The target is Cupin, a bacterial protein: MLQKLKEIKPKEIIEGYFGKFFHGRNMTIAFWNVKKNSKIPKHNHVHEQCLYVKKGSFKLIMDGKTMKVNENELVFIPSKKPHAGVAITDCELIDIFSPNRTEYSNS

The starting nanobody, numbered sequentially along its chain: QLQLVETGGGLVKPGGSLRLSCVVSGFPLRLYGMAWVRQAPGKELEWVSSIIPGLGQTYYEDSVKGRFTISTDNAKNTLYLQMSSLKPEDTAVYYCARAGVTDYDYDYWGQGTQVTVSS

All structures and binding outcomes here are computed predictions, and none has been measured.

## Variant 1: L31->N

Can I make the replacement L31->N in the binder without losing binding?

Result: No, predicted binding drops sharply. In the starting design, our first baseline, L31 in CDR1 lies against the target's E12, I14 and E15, and its backbone hydrogen-bonds to that of E15. With asparagine, the binder cannot be placed reliably. A small polar side chain is probably a poor substitute for leucine beside the greasy I14.

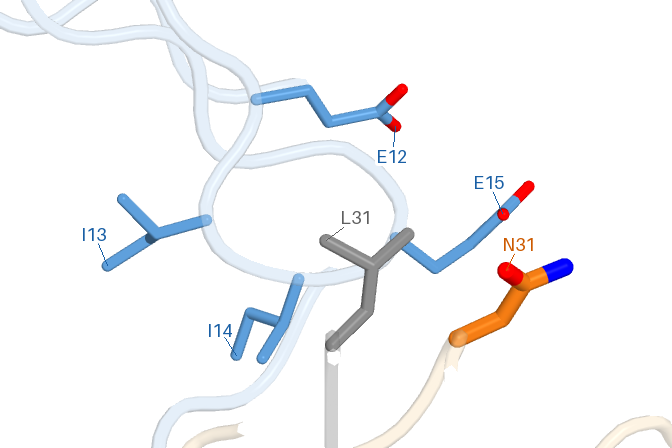
L31->N near target residues E12 to E15, with the old side chain in gray, the new one in orange and the target's residues in blue. The close-ups each come from a single predicted structure, whose polar contacts are dashed; the discussion ignores those that don't recur across predictions.

## Variant 2: G54->A and L55->F

Suppose CDR2 carried G54->A and L55->F. Would this be a poorer binder?

Result: Yes, it is predicted to be poorer. A54 rests on the target's I13 and I14, while F55 keeps leucine's target partners, I14, I40, H43 and Y104. The binder's Q57 gains a hydrogen bond to the target's N44 backbone, but its R30 loses one to the target's E12 backbone. The added bulk may shift the fit, though neither replacement is tested alone.

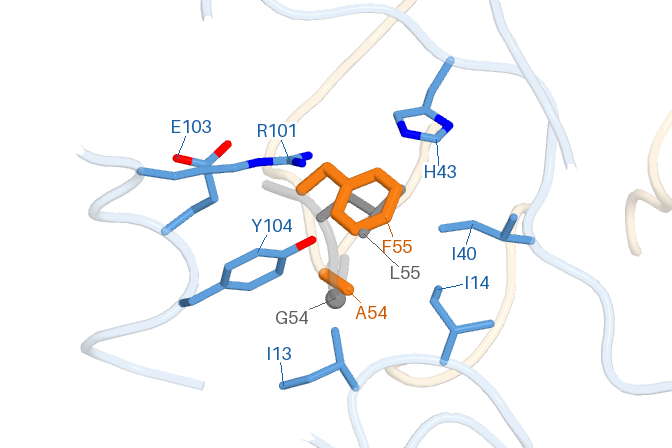
G54->A and L55->F with target residues including I13, I14, I40, H43 and Y104.

## Variant 3: Y32->R

How does the Y32->R variant bind compared with the baseline?

Result: It is predicted to bind far more weakly. Y32 in CDR1 touches and hydrogen-bonds to the target's E15. Arginine makes a salt bridge there instead, while the binder's V101 loses contact with the target's I61. Pairing charges looks attractive, but it may not repay the cost of fitting a long, flexible side chain here.

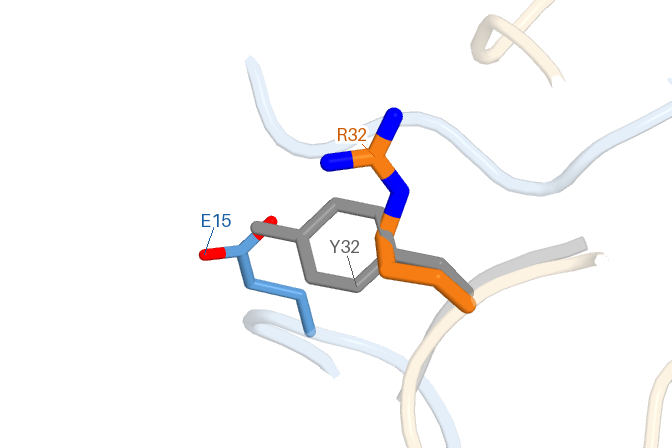
Y32->R beside the target's E15.

## Variant 4: L31->V

Can I introduce L31->V and keep binding?

Result: No, binding is expected to fall steeply. Valine keeps leucine's contacts and backbone hydrogen bond, and also touches the target's I13. The binder's V101 trades its contact with the target's I61 for a backbone hydrogen bond to the target's K42. These changes do not explain so large a loss, although branching close to the backbone may suit CDR1 poorly.

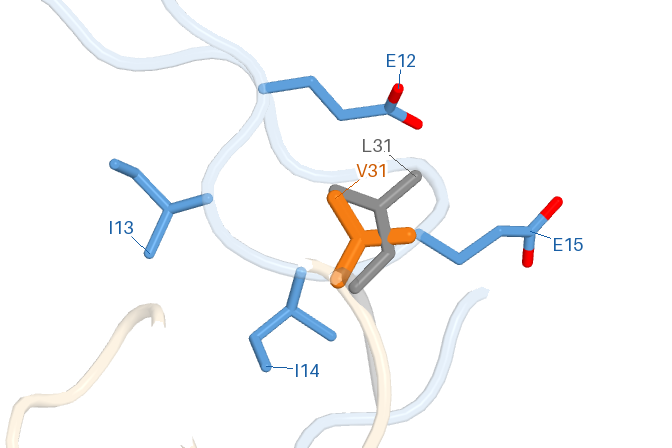
L31->V alongside the target's E12, I13, I14 and E15.

## Variant 5: Y32->K and I52->L

With Y32->K and I52->L present, would the binder be poorer?

Result: Yes, far poorer in the prediction. In the baseline, Y32 meets the target's E15, and I52 in CDR2 sits against the target's P41 and H43. The variant has no dependable pose from which to read new contacts. Lysine may repeat arginine's trouble at position 32, but the reshaped side chain at 52 could also be responsible.

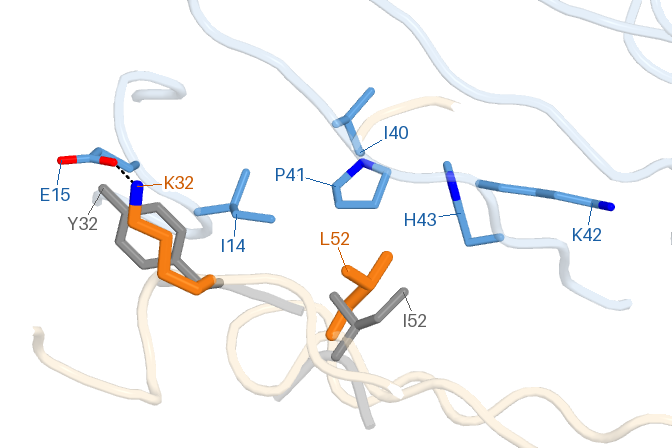
Y32->K and I52->L with target residues including E15, P41 and H43.

## Variant 6: D103->Y

How does binding with D103->Y compare with the baseline?

Result: Modelled binding is weaker. D103 in CDR3 forms a salt bridge with the target's K42. Tyrosine still touches and hydrogen-bonds to that lysine, but a neutral partner probably replaces the charge pair only in part. Elsewhere in the binder, R30 and Y32 lose their hydrogen bonds to the target, and L55 loses the target's I14.

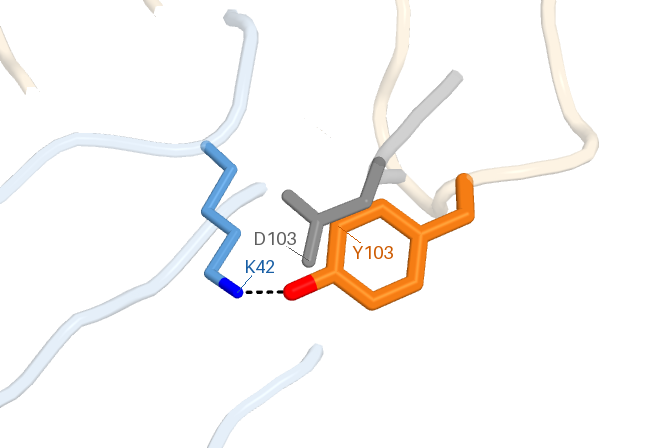
D103->Y next to the target's K42.

## Variant 7: Y59->Q

Can I use Y59->Q without giving up binding?

Result: Yes, predicted binding holds about steady. Y59 in CDR2 leans on the target's H43 and N44 and hydrogen-bonds to the N44 backbone. Glutamine only grazes N44, but the binder's Q57 picks up both the H43 contact and the hydrogen bond, which may compensate. With no clear gain, the baseline keeps Y59.

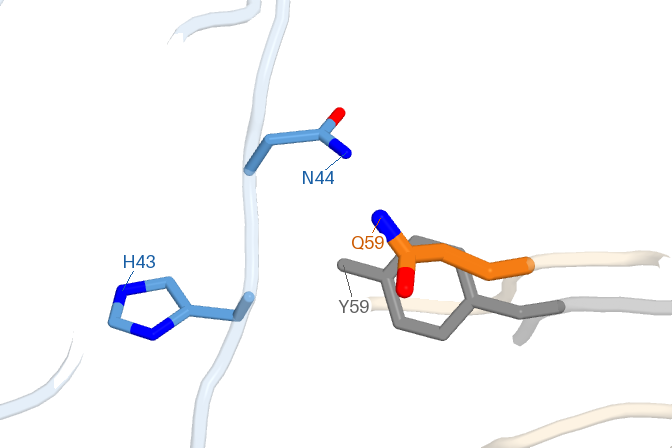
Y59->Q near the target's H43 and N44.

## Variant 8: G56->S

Suppose the binder had G56->S. Would it bind less well?

Result: No, it is expected to bind about as well as before. G56 in CDR2 just brushes the target's E103, and serine makes fuller contact. Meanwhile the binder's R30 loses its hydrogen bond to the target's E12. The effects may cancel or simply be small, and the replacement is not carried forward.

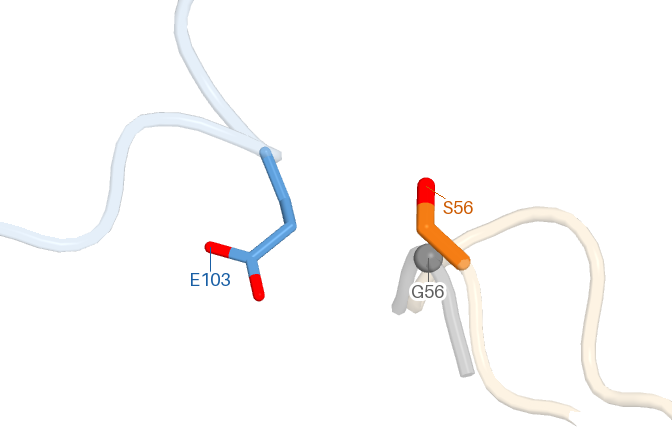
G56->S beside the target's E103.

## Variant 9: L55->T

How does the L55->T variant compare with the baseline?

Result: Its computed binding is much weaker. L55 in CDR2 nestles among the target's I14, I40, H43 and Y104, a patch of aliphatic and aromatic side chains. With threonine, no trustworthy binding pose emerges. Being shorter and more polar, it probably cannot fill this patch as leucine does.

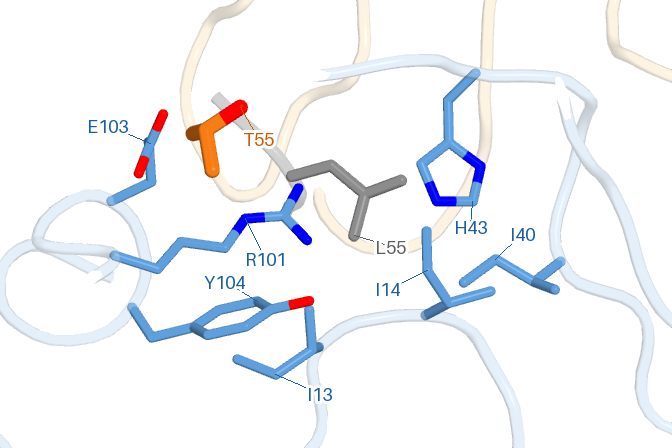
L55->T laid onto the baseline's pose, with target residues including I14, I40, H43 and Y104.

## Variant 10: P28->T

Can I swap in P28->T and preserve binding?

Result: Yes, binding is predicted to stay about level. Neither proline nor threonine at this CDR1 position makes lasting contact with the target, and the loop does not appear to depend on proline's rigidity. The baseline keeps P28.

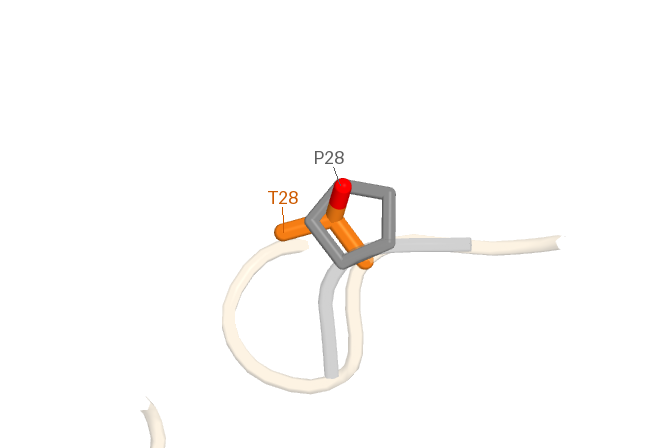
P28->T, with no target residue close enough to be drawn.

## Variant 11: Y32->H

If Y32->H were present, would this be a poorer binder?

Result: No, it is predicted to be a better one, and it becomes the baseline. Histidine stays against the target's E15, although tyrosine's hydrogen bond is gone, so the contacts alone do not explain the gain. Given how the arginine and lysine variants fare, a compact ring may fit here better than a long, charged chain.

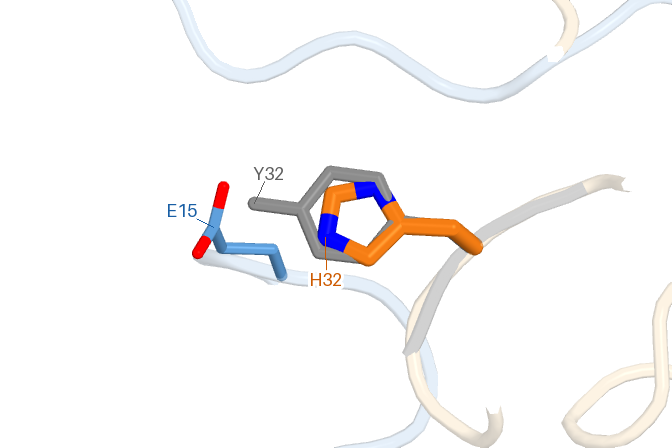
Y32->H next to the target's E15.

## Variant 12: G54->W and D103->E

How does a variant with G54->W and D103->E bind relative to the baseline, which now carries H32?

Result: Predicted binding is far weaker. Where glycine hardly touches the target, W54 presses on its I13, I14, I40 and P41. The binder's I52 loses P41 and its L55 loses I14 and I40, suggesting that tryptophan crowds out its neighbors. New contacts, such as a hydrogen bond from the binder's H32 to the target's E15, do not rescue the variant. The binder's E103 keeps the salt bridge to the target's K42, but its extra length could share the blame.

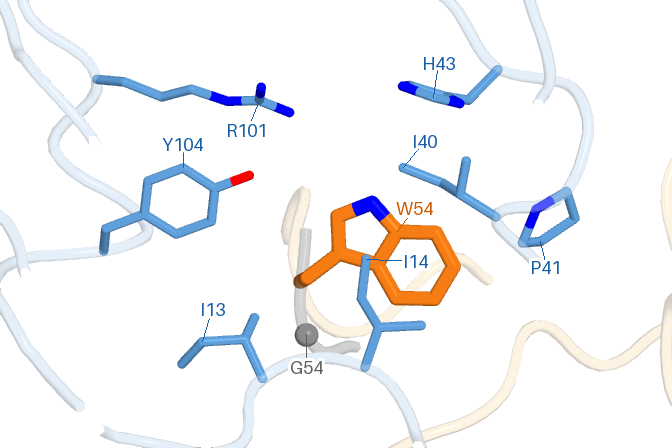
G54->W among target residues including I13, I14, I40 and P41.

## Variant 13: G100->L

Can I add G100->L without sacrificing binding?

Result: Yes, binding is expected to improve, and this variant becomes the baseline. In CDR3, glycine skims the target's P41 and K42, and leucine only skims K39, I40 and P41. Next door, the binder's V101 gains a backbone hydrogen bond with the target's K42 and loses the target's I61. That same exchange accompanies L31->V, so it is no guarantee of improvement. Replacing a flexible glycine may help steady the loop.

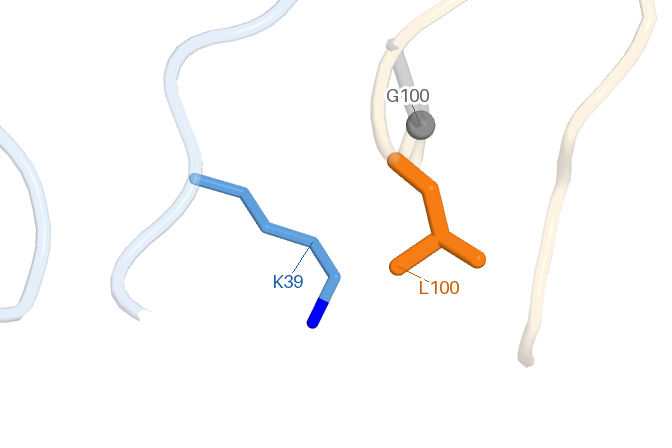
G100->L near the target's K39.

## Variant 14: T58->I and A99->M

Suppose T58->I and A99->M joined H32 and L100. Would binding suffer?

Result: No, modelled binding improves, and both replacements enter the baseline. A99 in CDR3 scarcely reaches the target's P41, whereas the longer methionine settles against its nonpolar ring. Position 58 in CDR2 has no stable target contact before or after. Methionine offers the more visible explanation, but the pair is never separated, so neither can claim the gain.

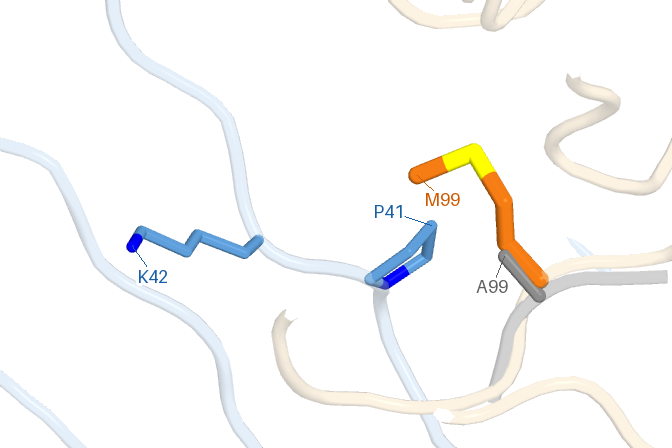
A99->M beside the target's P41 and K42.

## Variant 15: D103->K

How does the D103->K variant bind compared with this baseline?

Result: It is computed to bind much more weakly. The binder's D103 lies against the target's K42 and forms a salt bridge with it, while lysine makes no persistent target contact. Reversing the charge likely turns attraction into repulsion.

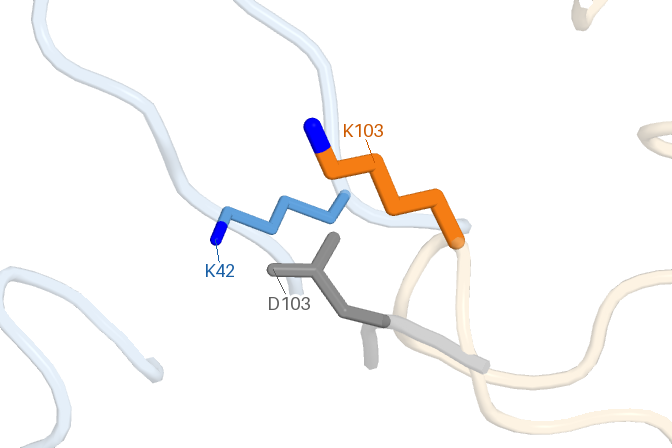
D103->K with the target's K42.

## Variant 16: R30->Y and L55->N

Can I combine R30->Y and L55->N and retain binding?

Result: No, predicted binding falls a long way. In the baseline, R30 in CDR1 hydrogen-bonds to the target's E12 backbone. L55 fills its largely nonpolar patch, and its backbone bonds to the target's R101. The variant's placement is too uncertain to assign contacts. A polar residue at 55 is a plausible cause, echoing L55->T, but R30->Y may contribute.

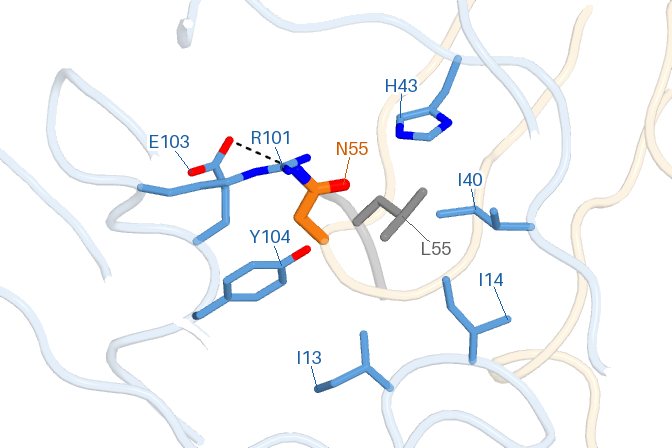
L55->N with target residues including I14, I40, H43, R101 and Y104.

## Variant 17: L31->I and D103->S

Would the binder be poorer with L31->I and D103->S?

Result: Yes, it is predicted to be far poorer, so the baseline stands. Like valine, I31 keeps leucine's contacts, adds the target's I13 and branches near the backbone. S103 loses the salt bridge and hardly reaches the target's K42. The binder's M99 also leaves the target's P41, while its V101 gains the target's I40 and P41. Earlier variants make either replacement a plausible cause.

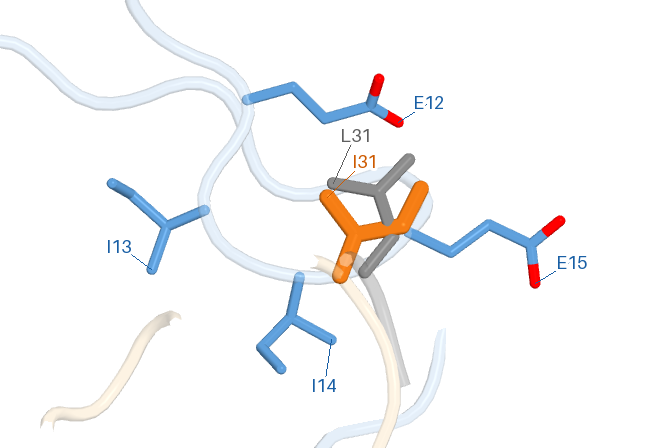
L31->I alongside the target's E12, I13, I14 and E15.

## What this target wants

The best design overall is variant 14, which carries Y32->H, T58->I, A99->M and G100->L and is predicted to bind far better than the start, with a confidently modelled interface.

Its sequence is: QLQLVETGGGLVKPGGSLRLSCVVSGFPLRLHGMAWVRQAPGKELEWVSSIIPGLGQIYYEDSVKGRFTISTDNAKNTLYLQMSSLKPEDTAVYYCARMLVTDYDYDYWGQGTQVTVSS

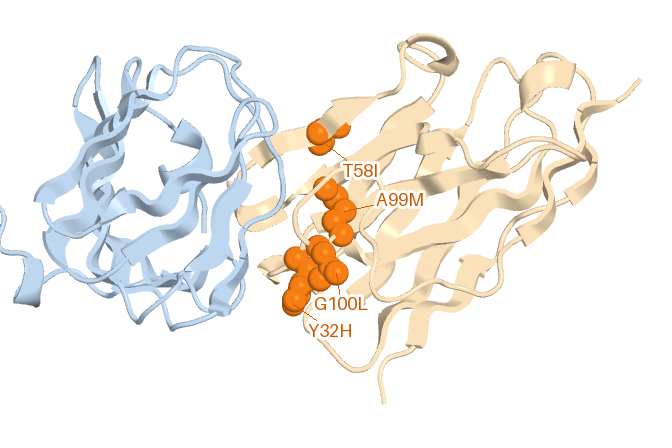
The whole final complex, with the target in pale blue, the binder in pale orange and side chains that differ from the start as orange spheres.

The predictions favor an interface carried by the binder's L31, L55 and D103. Leucine at 31 fits the target's stretch from E12 to E15, leucine at 55 fills the target's patch of I14, I40, H43 and Y104, and aspartate at 103 supplies a negative partner for the target's K42.

Around these, they favor a ring at binder position 32, with histidine ahead of tyrosine, and leucine over glycine at 100. Methionine at 99, against the target's P41, is favored in combination with the binder's I58. Binder positions 28, 56 and 59 each tolerate the polar replacement tried.

The predictions argue against small polar residues at binder positions 31 and 55, branching near the backbone at 31, long positive side chains at 32, and removing or reversing the charge at 103. Extra bulk at 54 also looks risky, though it is only tried alongside other replacements.